Biochemist: This site mixes acidic and basic side chains with greasy helical surface. How does a binder cover the grease without stranding charges?

Structural biologist: That is the problem posed by stage III sporulation protein AB from Gemmiger. Every structure and outcome here is a model's prediction, untested at the bench.

Biochemist: The target sequence, possibly a single domain, is: MSGGVLRLAGALLALSAGYGWGTARVEQARRHTQALDEMGRVLDFIRAAILYREMDSAEILHQLRAQMPLAWLCESGDALCTVHPPTVLPPCQYAVFAECFAGLGRCGTRETVRRLDYCLARCAEFRACAGREEEKAKKLYRQAGLCLGALAVLFLL

The starting nanobody, numbered sequentially, is: QVQLQESGGGLVQAGGSLRLSCAASGSIFKDYDMGWYRQAPGKEREFVAAITWRGLTIYADSVKGRFTISRDNAKNTVYLQMNSLKPEDTAVYYCAVRPYYDYYRSYWGQGTQVTVSS

The two are predicted to dock like this:
Amino acid sequence: MSGGVLRLAGALLALSAGYGWGTARVEQARRHTQALDEMGRVLDFIRAAILYREMDSAEILHQLRAQMPLAWLCESGDALCTVHPPTVLPPCQYAVFAECFAGLGRCGTRETVRRLDYCLARCAEFRACAGREEEKAKKLYRQAGLCLGALAVLFLL
Amino acid sequence: QVQLQESGGGLVQAGGSLRLSCAASGSIFKDYDMGWYRQAPGKEREFVAAITWRGLTIYADSVKGRFTISRDNAKNTVYLQMNSLKPEDTAVYYCAVRPYYDYYRSYWGQGTQVTVSS
Repeated sequence: MSGGVLRLAGALLALSAGYGWGTARVEQARRHTQALDEMGRVLDFIRAAILYREMDSAEILHQLRAQMPLAWLCESGDALCTVHPPTVLPPCQYAVFAECFAGLGRCGTRETVRRLDYCLARCAEFRACAGREEEKAKKLYRQAGLCLGALAVLFLL
Repeated sequence: QVQLQESGGGLVQAGGSLRLSCAASGSIFKDYDMGWYRQAPGKEREFVAAITWRGLTIYADSVKGRFTISRDNAKNTVYLQMNSLKPEDTAVYYCAVRPYYDYYRSYWGQGTQVTVSS
């Protein structure tokens, strides 16, 4: 078995590792943006149910789980105020939404809608930022992984 | 600032269909909830249907399964497809739009008459 065959195998492993690492970084960013999209849909449903249908919190939770059977939503407790956000969210974002849910049902309809409007605005800000970071991750990590793999190949040849 | 133009109302026989349209001008439309309300003579204005800025649809129980709300953000237009119309659906139908982040700011159209004869 000549050194040329061993060098080619090593080069392919280096390129594969670089590509895999870059892909994993991009996927983590994608899951973050997906979680914010899910949160936006959940908050939007709660707001619409209160604003347009005047549903109580128990009915809201029941219909929400039927229409959007998200794991983090279905694994929470039996009250809307006990719903906890998905843990993929960074702690600062998680806290915003956890406080939002904890406050539901503690005040009148007008104040509840106002709080939900605030949380939806924060969600939109977080989503816009996460989307830009996802695009940066696609460019940076995938390219960086391939570039480092290519440099390793050149060193082996 | 946001101006609404309704169209598509008219007279129709019971069991028939109509499609209402509401075109909005002015502000960026994609960040708005859109909806339809109606007011029959001698009654209070009531909610009919809404479609949120994220595309969630919600309906009053009296129209669920018969009416369909949709939106076209490229045309800044919301539609209400009304099927299986009943005389009880006779009312002035109003288009309303609201930014998703501002509970107090709603814009209303002039209304369009829908009459369903027996």

One variant combines T52K, W53Y and R54L in CDR2. Thr52 hydrogen-bonds to target Asp44, Trp53 grazes it, and Arg54 lies against target Gly40 and Asp44. Weaker or stronger?

Structural biologist: Much weaker, it appears, with no reliable pose. Lysine may crowd threonine's place, but the three mutations can't be separated.

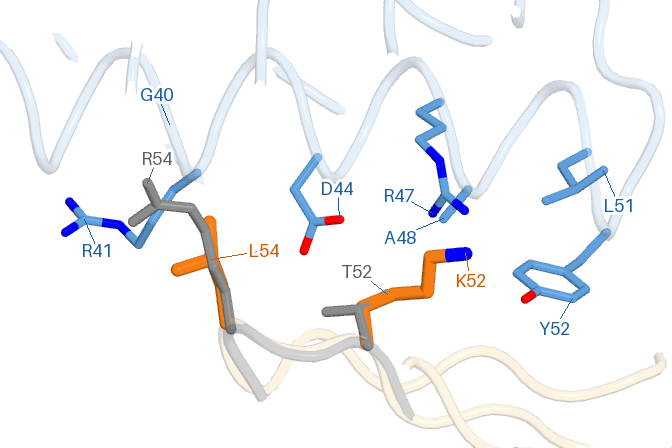
R54L and T52K overlaid on the earlier pose near target Gly40 and Asp44, with old side chains gray, new ones orange and target residues blue. In every panel, a dashed line is a polar contact in that particular model; the text goes by what most predictions agree on, which may be fewer bonds.

Biochemist: In what direction would L56H, R98Y and Y104S move binding? Leu56 touches target Phe45, Arg98 hydrogen-bonds to target Tyr52 near Arg47, and Tyr104 to target Arg110.

Structural biologist: Sharply downward, in the prediction, leaving the pose uncertain. Losing hydrophobic bulk at binder positions 56 and 104 could contribute.

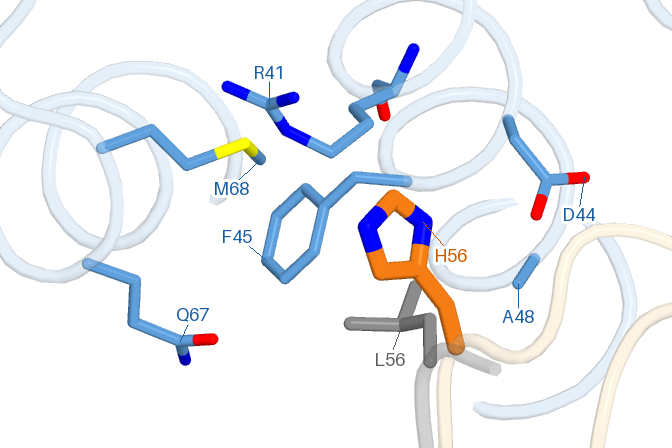
L56H near target Phe45, Gln67 and Met68.

Biochemist: I'm tempted to drop T52S, which trims the threonine bonded to target Asp44. Would I miss a better binder?

Structural biologist: No, predicted binding declines, and no dependable pose emerges. Serine retains the hydroxyl, so the methyl may help in this setting.

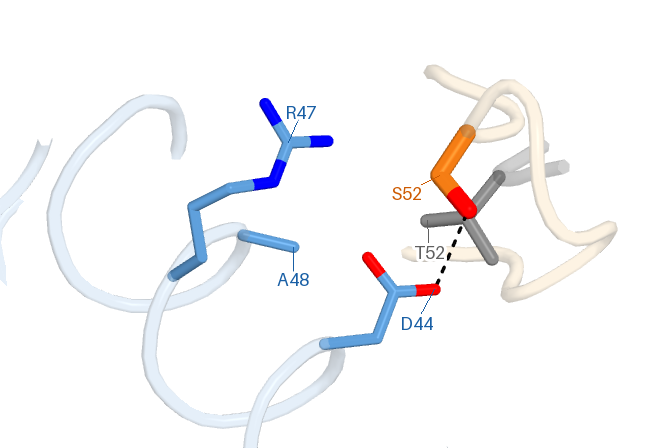
T52S near target Asp44 and Ala48.

Biochemist: Is R54V, shortening the arginine over target Gly40 and Asp44, an improvement?

Structural biologist: No, a large predicted regression, without a credible pose. Glycine leaves open space on a helix, which valine is probably too short to cover.

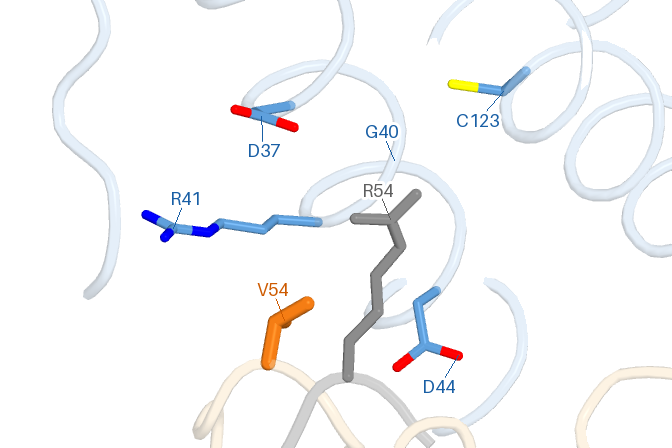
R54V near target Gly40 and Asp44.

Biochemist: Now R54V comes with I58L, where Ile58 rests on target Ala48, Tyr52 and Arg53. Weaker partner or stronger?

Structural biologist: Far weaker, apparently, and the placement is unclear. R54V alone does that, so we learn little about leucine.

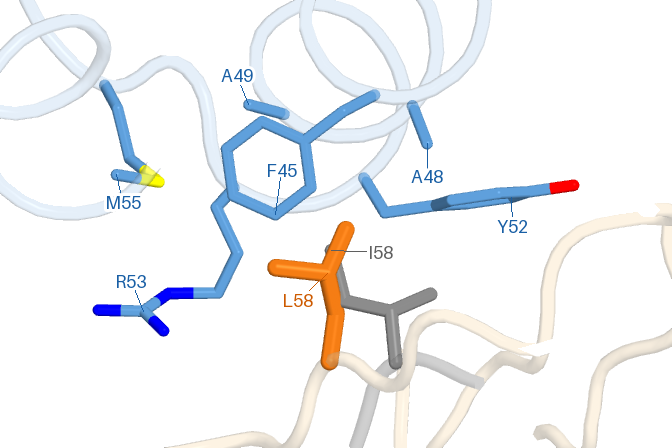
I58L near target Ala48, Tyr52 and Arg53.

Biochemist: Which way do L56H, R98N and Y101F push binding? They replace the leucine on target Phe45, the arginine bonded to target Tyr52, and a tyrosine brushing target Asp117.

Structural biologist: Steeply down, the model suggests, with no settled pose. Both variants with His56 fare badly, but both also lose Arg98.

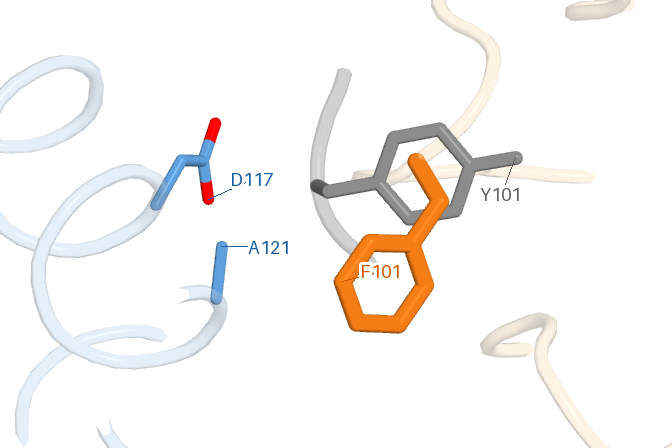
Y101F overlaid on the earlier pose near target Asp117.

Biochemist: Would skipping R54F with Y103L cost me a better binder? Arg54 covers target Gly40 and Asp44; Tyr103 touches target Leu51 and Val113, with a backbone hydrogen bond to Asp117.

Structural biologist: No, predicted binding is about the same. Phe54 keeps arginine's contacts and adds target Leu120, Leu103 keeps only Val113, and binder Arg98 loses its hydrogen bond. Size may matter more than charge at 54. The starting design remains the current lead.

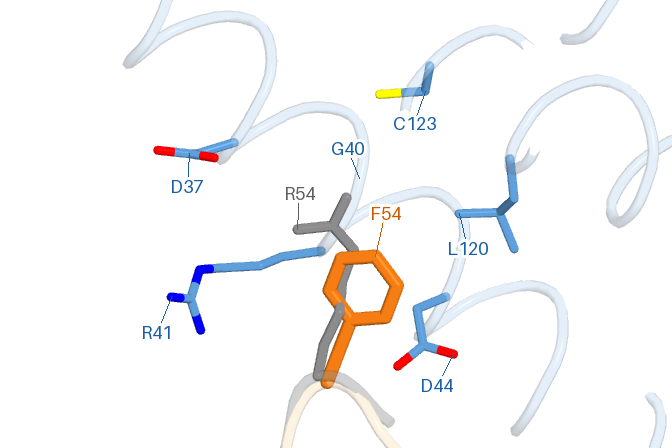
R54F near target Gly40, Asp44 and Leu120.

Biochemist: Do R98K and P99R in CDR3 improve matters? Arg98 bonds to target Tyr52 but sits near the like-charged target Arg47, which Pro99 just brushes.

Structural biologist: Yes, a predicted improvement, and the pair becomes the current lead. Lys98 lies against target Tyr52, while Arg99 finds no lasting partner. Repulsion from Arg47 may ease, though neither mutation is isolated.

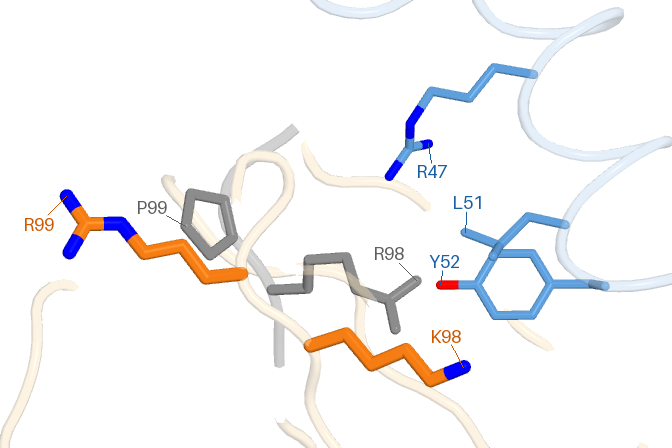
R98K and P99R near target Arg47 and Tyr52.

Biochemist: With R54L and K98A, is it weaker or stronger? Arg54 now touches target Gly40, Asp44 and Leu120, and Lys98 touches target Tyr52.

Structural biologist: Weaker, it seems. Leu54 holds only Asp44, and Ala98 makes no consistent contact. Both probably lack the reach.

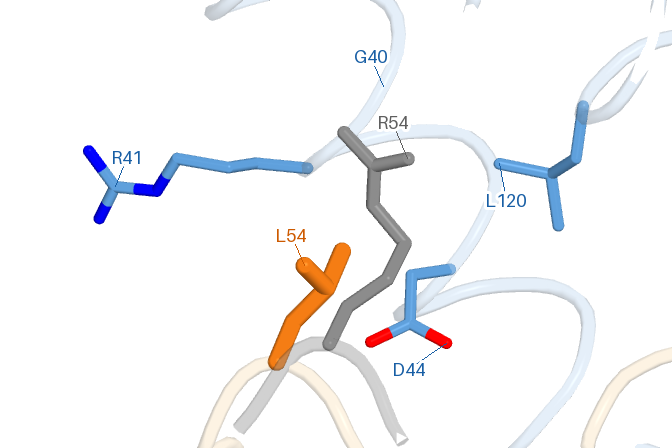
R54L near target Gly40, Asp44 and Leu120.

Biochemist: Tyr100 now only skims target Arg47 and Asp117. Would Y100L shift binding?

Structural biologist: Predicted binding stays put. Leu100 and binder Tyr101 both settle against Asp117, but nonpolar contact with a carboxylate probably earns little.

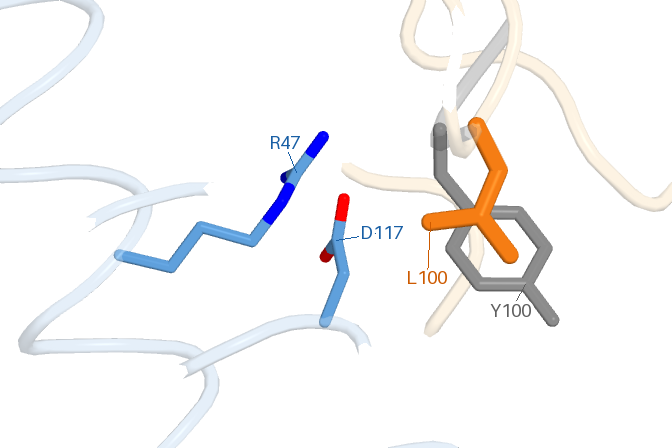
Y100L near target Arg47 and Asp117.

Biochemist: Can I drop R54T, K98M and Y103W? Besides the Arg54 and Lys98 contacts, that changes a tyrosine touching target Leu51 and Val113 and hydrogen-bonding to Arg47 and Asp117.

Structural biologist: Drop it; computed binding falls sharply, and the pose is unresolved. A short residue at 54 is a suspect, though the others may contribute.

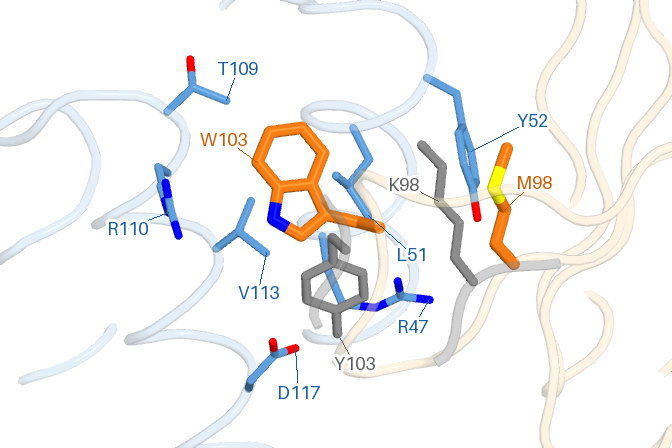
Y103W and K98M near target Leu51, Tyr52 and Val113.

Biochemist: Is Y103F alone, removing the hydroxyl from that same tyrosine, an improvement?

Structural biologist: Neither better nor worse, as modelled. Phe103 touches target Leu51, Arg110 and Val113 and forms neither hydrogen bond, so those bonds look dispensable.

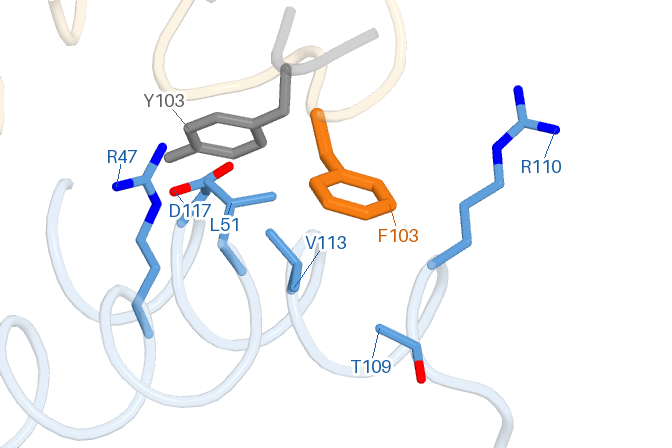
Y103F near target Leu51, Arg110 and Val113.

Biochemist: Do D33F and A50I make a weaker or stronger partner? Asp33 salt-bridges target Arg47 and hydrogen-bonds to target Tyr52, which Ala50 also touches.

Structural biologist: Much weaker, it appears, with no trustworthy pose. Two bulkier side chains may leave that tyrosine too little room.

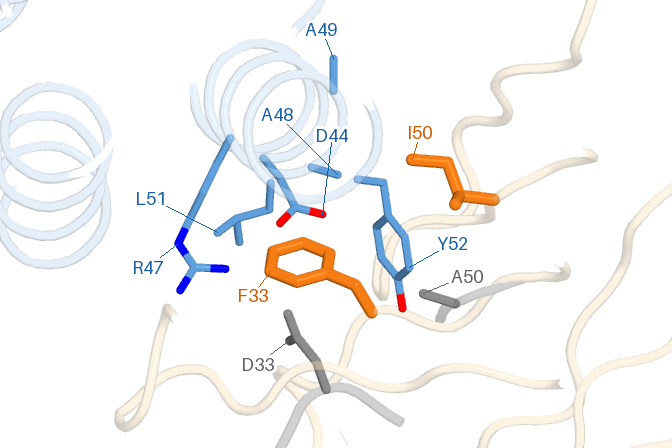
D33F and A50I near target Arg47 and Tyr52.

Biochemist: Where would A50D with Y103L take binding? Ala50 adjoins target Tyr52, and Tyr103 spans target Arg47, Leu51, Val113 and Asp117.

Structural biologist: Far downward, by prediction, with no convincing placement. An earlier background tolerates Leu103, so I suspect the charge placed against Tyr52.

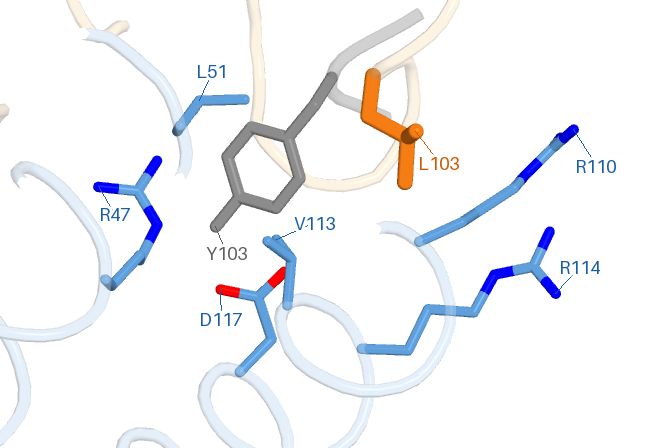
Y103L overlaid on the earlier pose near target Leu51 and Val113.

Biochemist: Would discarding T52W, Y59Q and K98I lose a better binder? Thr52 bonds to target Asp44, Tyr59's backbone to target Arg53, and Lys98 leans on target Tyr52.

Structural biologist: No, expected binding declines. The binder sits differently, with Trp52 on target Asp44, Phe45 and Ala48, while Gln59 and Ile98 hardly reach the target. The bulky indole may force that move.

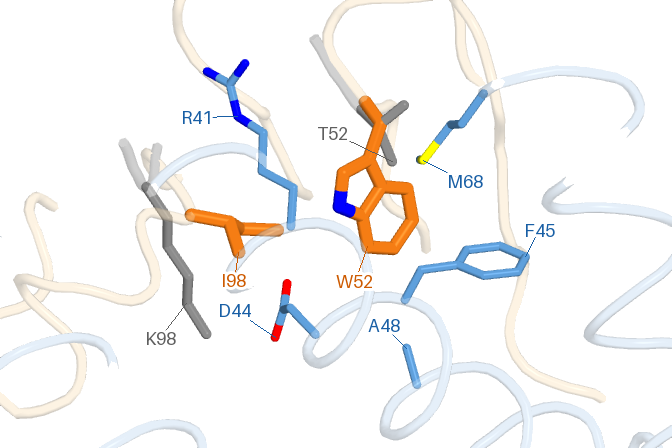
T52W and K98I near target Asp44 and Phe45, with the old binder overlaid on the new pose.

Biochemist: D33P replaces the CDR1 aspartate that pairs with target Arg47 and bonds to target Tyr52. An improvement?

Structural biologist: Yes, the model favors it, and it joins the current lead. The pose shifts: Pro33 nestles against target Ala48 and Tyr52, with a backbone hydrogen bond to the latter. Binder Asp31 and Tyr32 engage Arg47, and Tyr32 bonds to target Asp117, although binder Thr52 loses its hydrogen bond. A compact nonpolar ring plausibly suits this spot, with neighbors taking over the polar work.

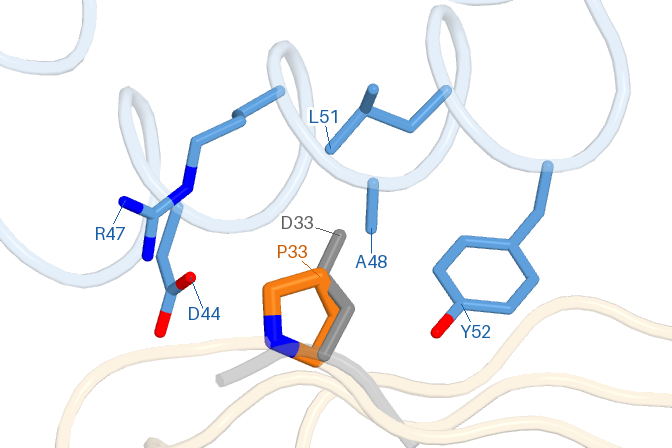
D33P near target Ala48 and Tyr52, with the old binder overlaid on the new pose.

Biochemist: Consider T52S, R54F and Y104I. Thr52 now touches target Asp44 and Phe45, Arg54 salt-bridges Asp44 but lies near target Arg47, and Tyr104 touches target Leu51. Weaker or stronger?

Structural biologist: Stronger, it appears, so all three enter the current lead. Ser52 restores the hydrogen bond to Asp44. Phe54 covers target Gly40, Arg41 and Asp44, keeping a backbone bond while shedding both salt bridge and repulsion. Ile104 touches target Leu51, Thr109 and Arg110. Credit can't be divided, but the shifted pose may explain why serine is now acceptable.

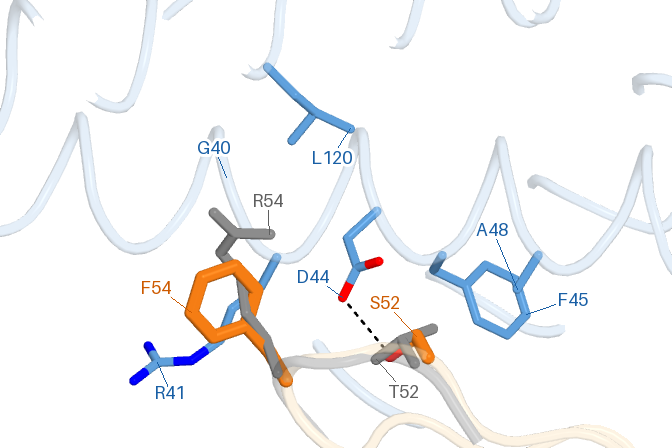
R54F and T52S near target Gly40, Arg41 and Asp44.

Biochemist: Tyr100 now lies across target Arg110, Val113 and Arg114. In what direction would Y100P move binding?

Structural biologist: Essentially none, as computed. Pro100 keeps Val113 and Arg114, and binder Tyr101 gains a backbone bond to Arg110, perhaps compensating. The current lead stands.

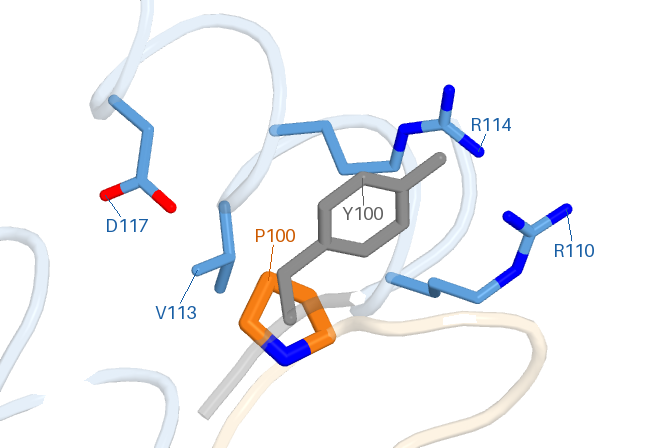
Y100P near target Arg110, Val113 and Arg114.

Biochemist: Which design comes out best overall?

Structural biologist: The one carrying D33P, T52S, R54F, R98K, P99R and Y104I, predicted to bind far better than the start, with a confidently modelled interface: QVQLQESGGGLVQAGGSLRLSCAASGSIFKDYPMGWYRQAPGKEREFVAAISWFGLTIYADSVKGRFTISRDNAKNTVYLQMNSLKPEDTAVYYCAVKRYYDYIRSYWGQGTQVTVSS

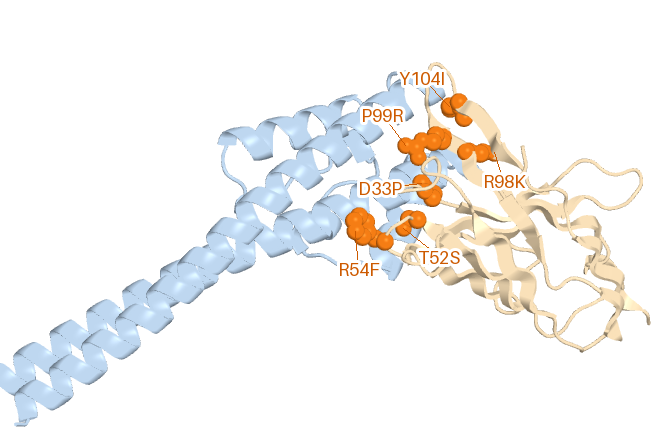
The final complex, with the target pale blue, the binder pale orange and side chains differing from the start as orange spheres.

Biochemist: So what does this target want?

Structural biologist: The predictions favor surrounding target Tyr52 with compact binder residues, Pro33 and Ala50, alongside Tyr37, Phe47 and the long Lys98. They favor a small hydroxyl at binder 52 for target Asp44, and a large side chain at 54 over target Gly40. Binder Leu56 and Ile58 supply hydrophobic cover for target Phe45, as Ile104 does for target Leu51. Polar partners remain, with binder Asp61 facing target Arg53 and binder Tyr32 facing target Asp117, while binder positions 100 and 103 tolerate some substitution.

The models argue against shortening binder residue 54 and, less surely because those mutations come in groups, against bulk at 52, bulk or charge at 50, and histidine at 56.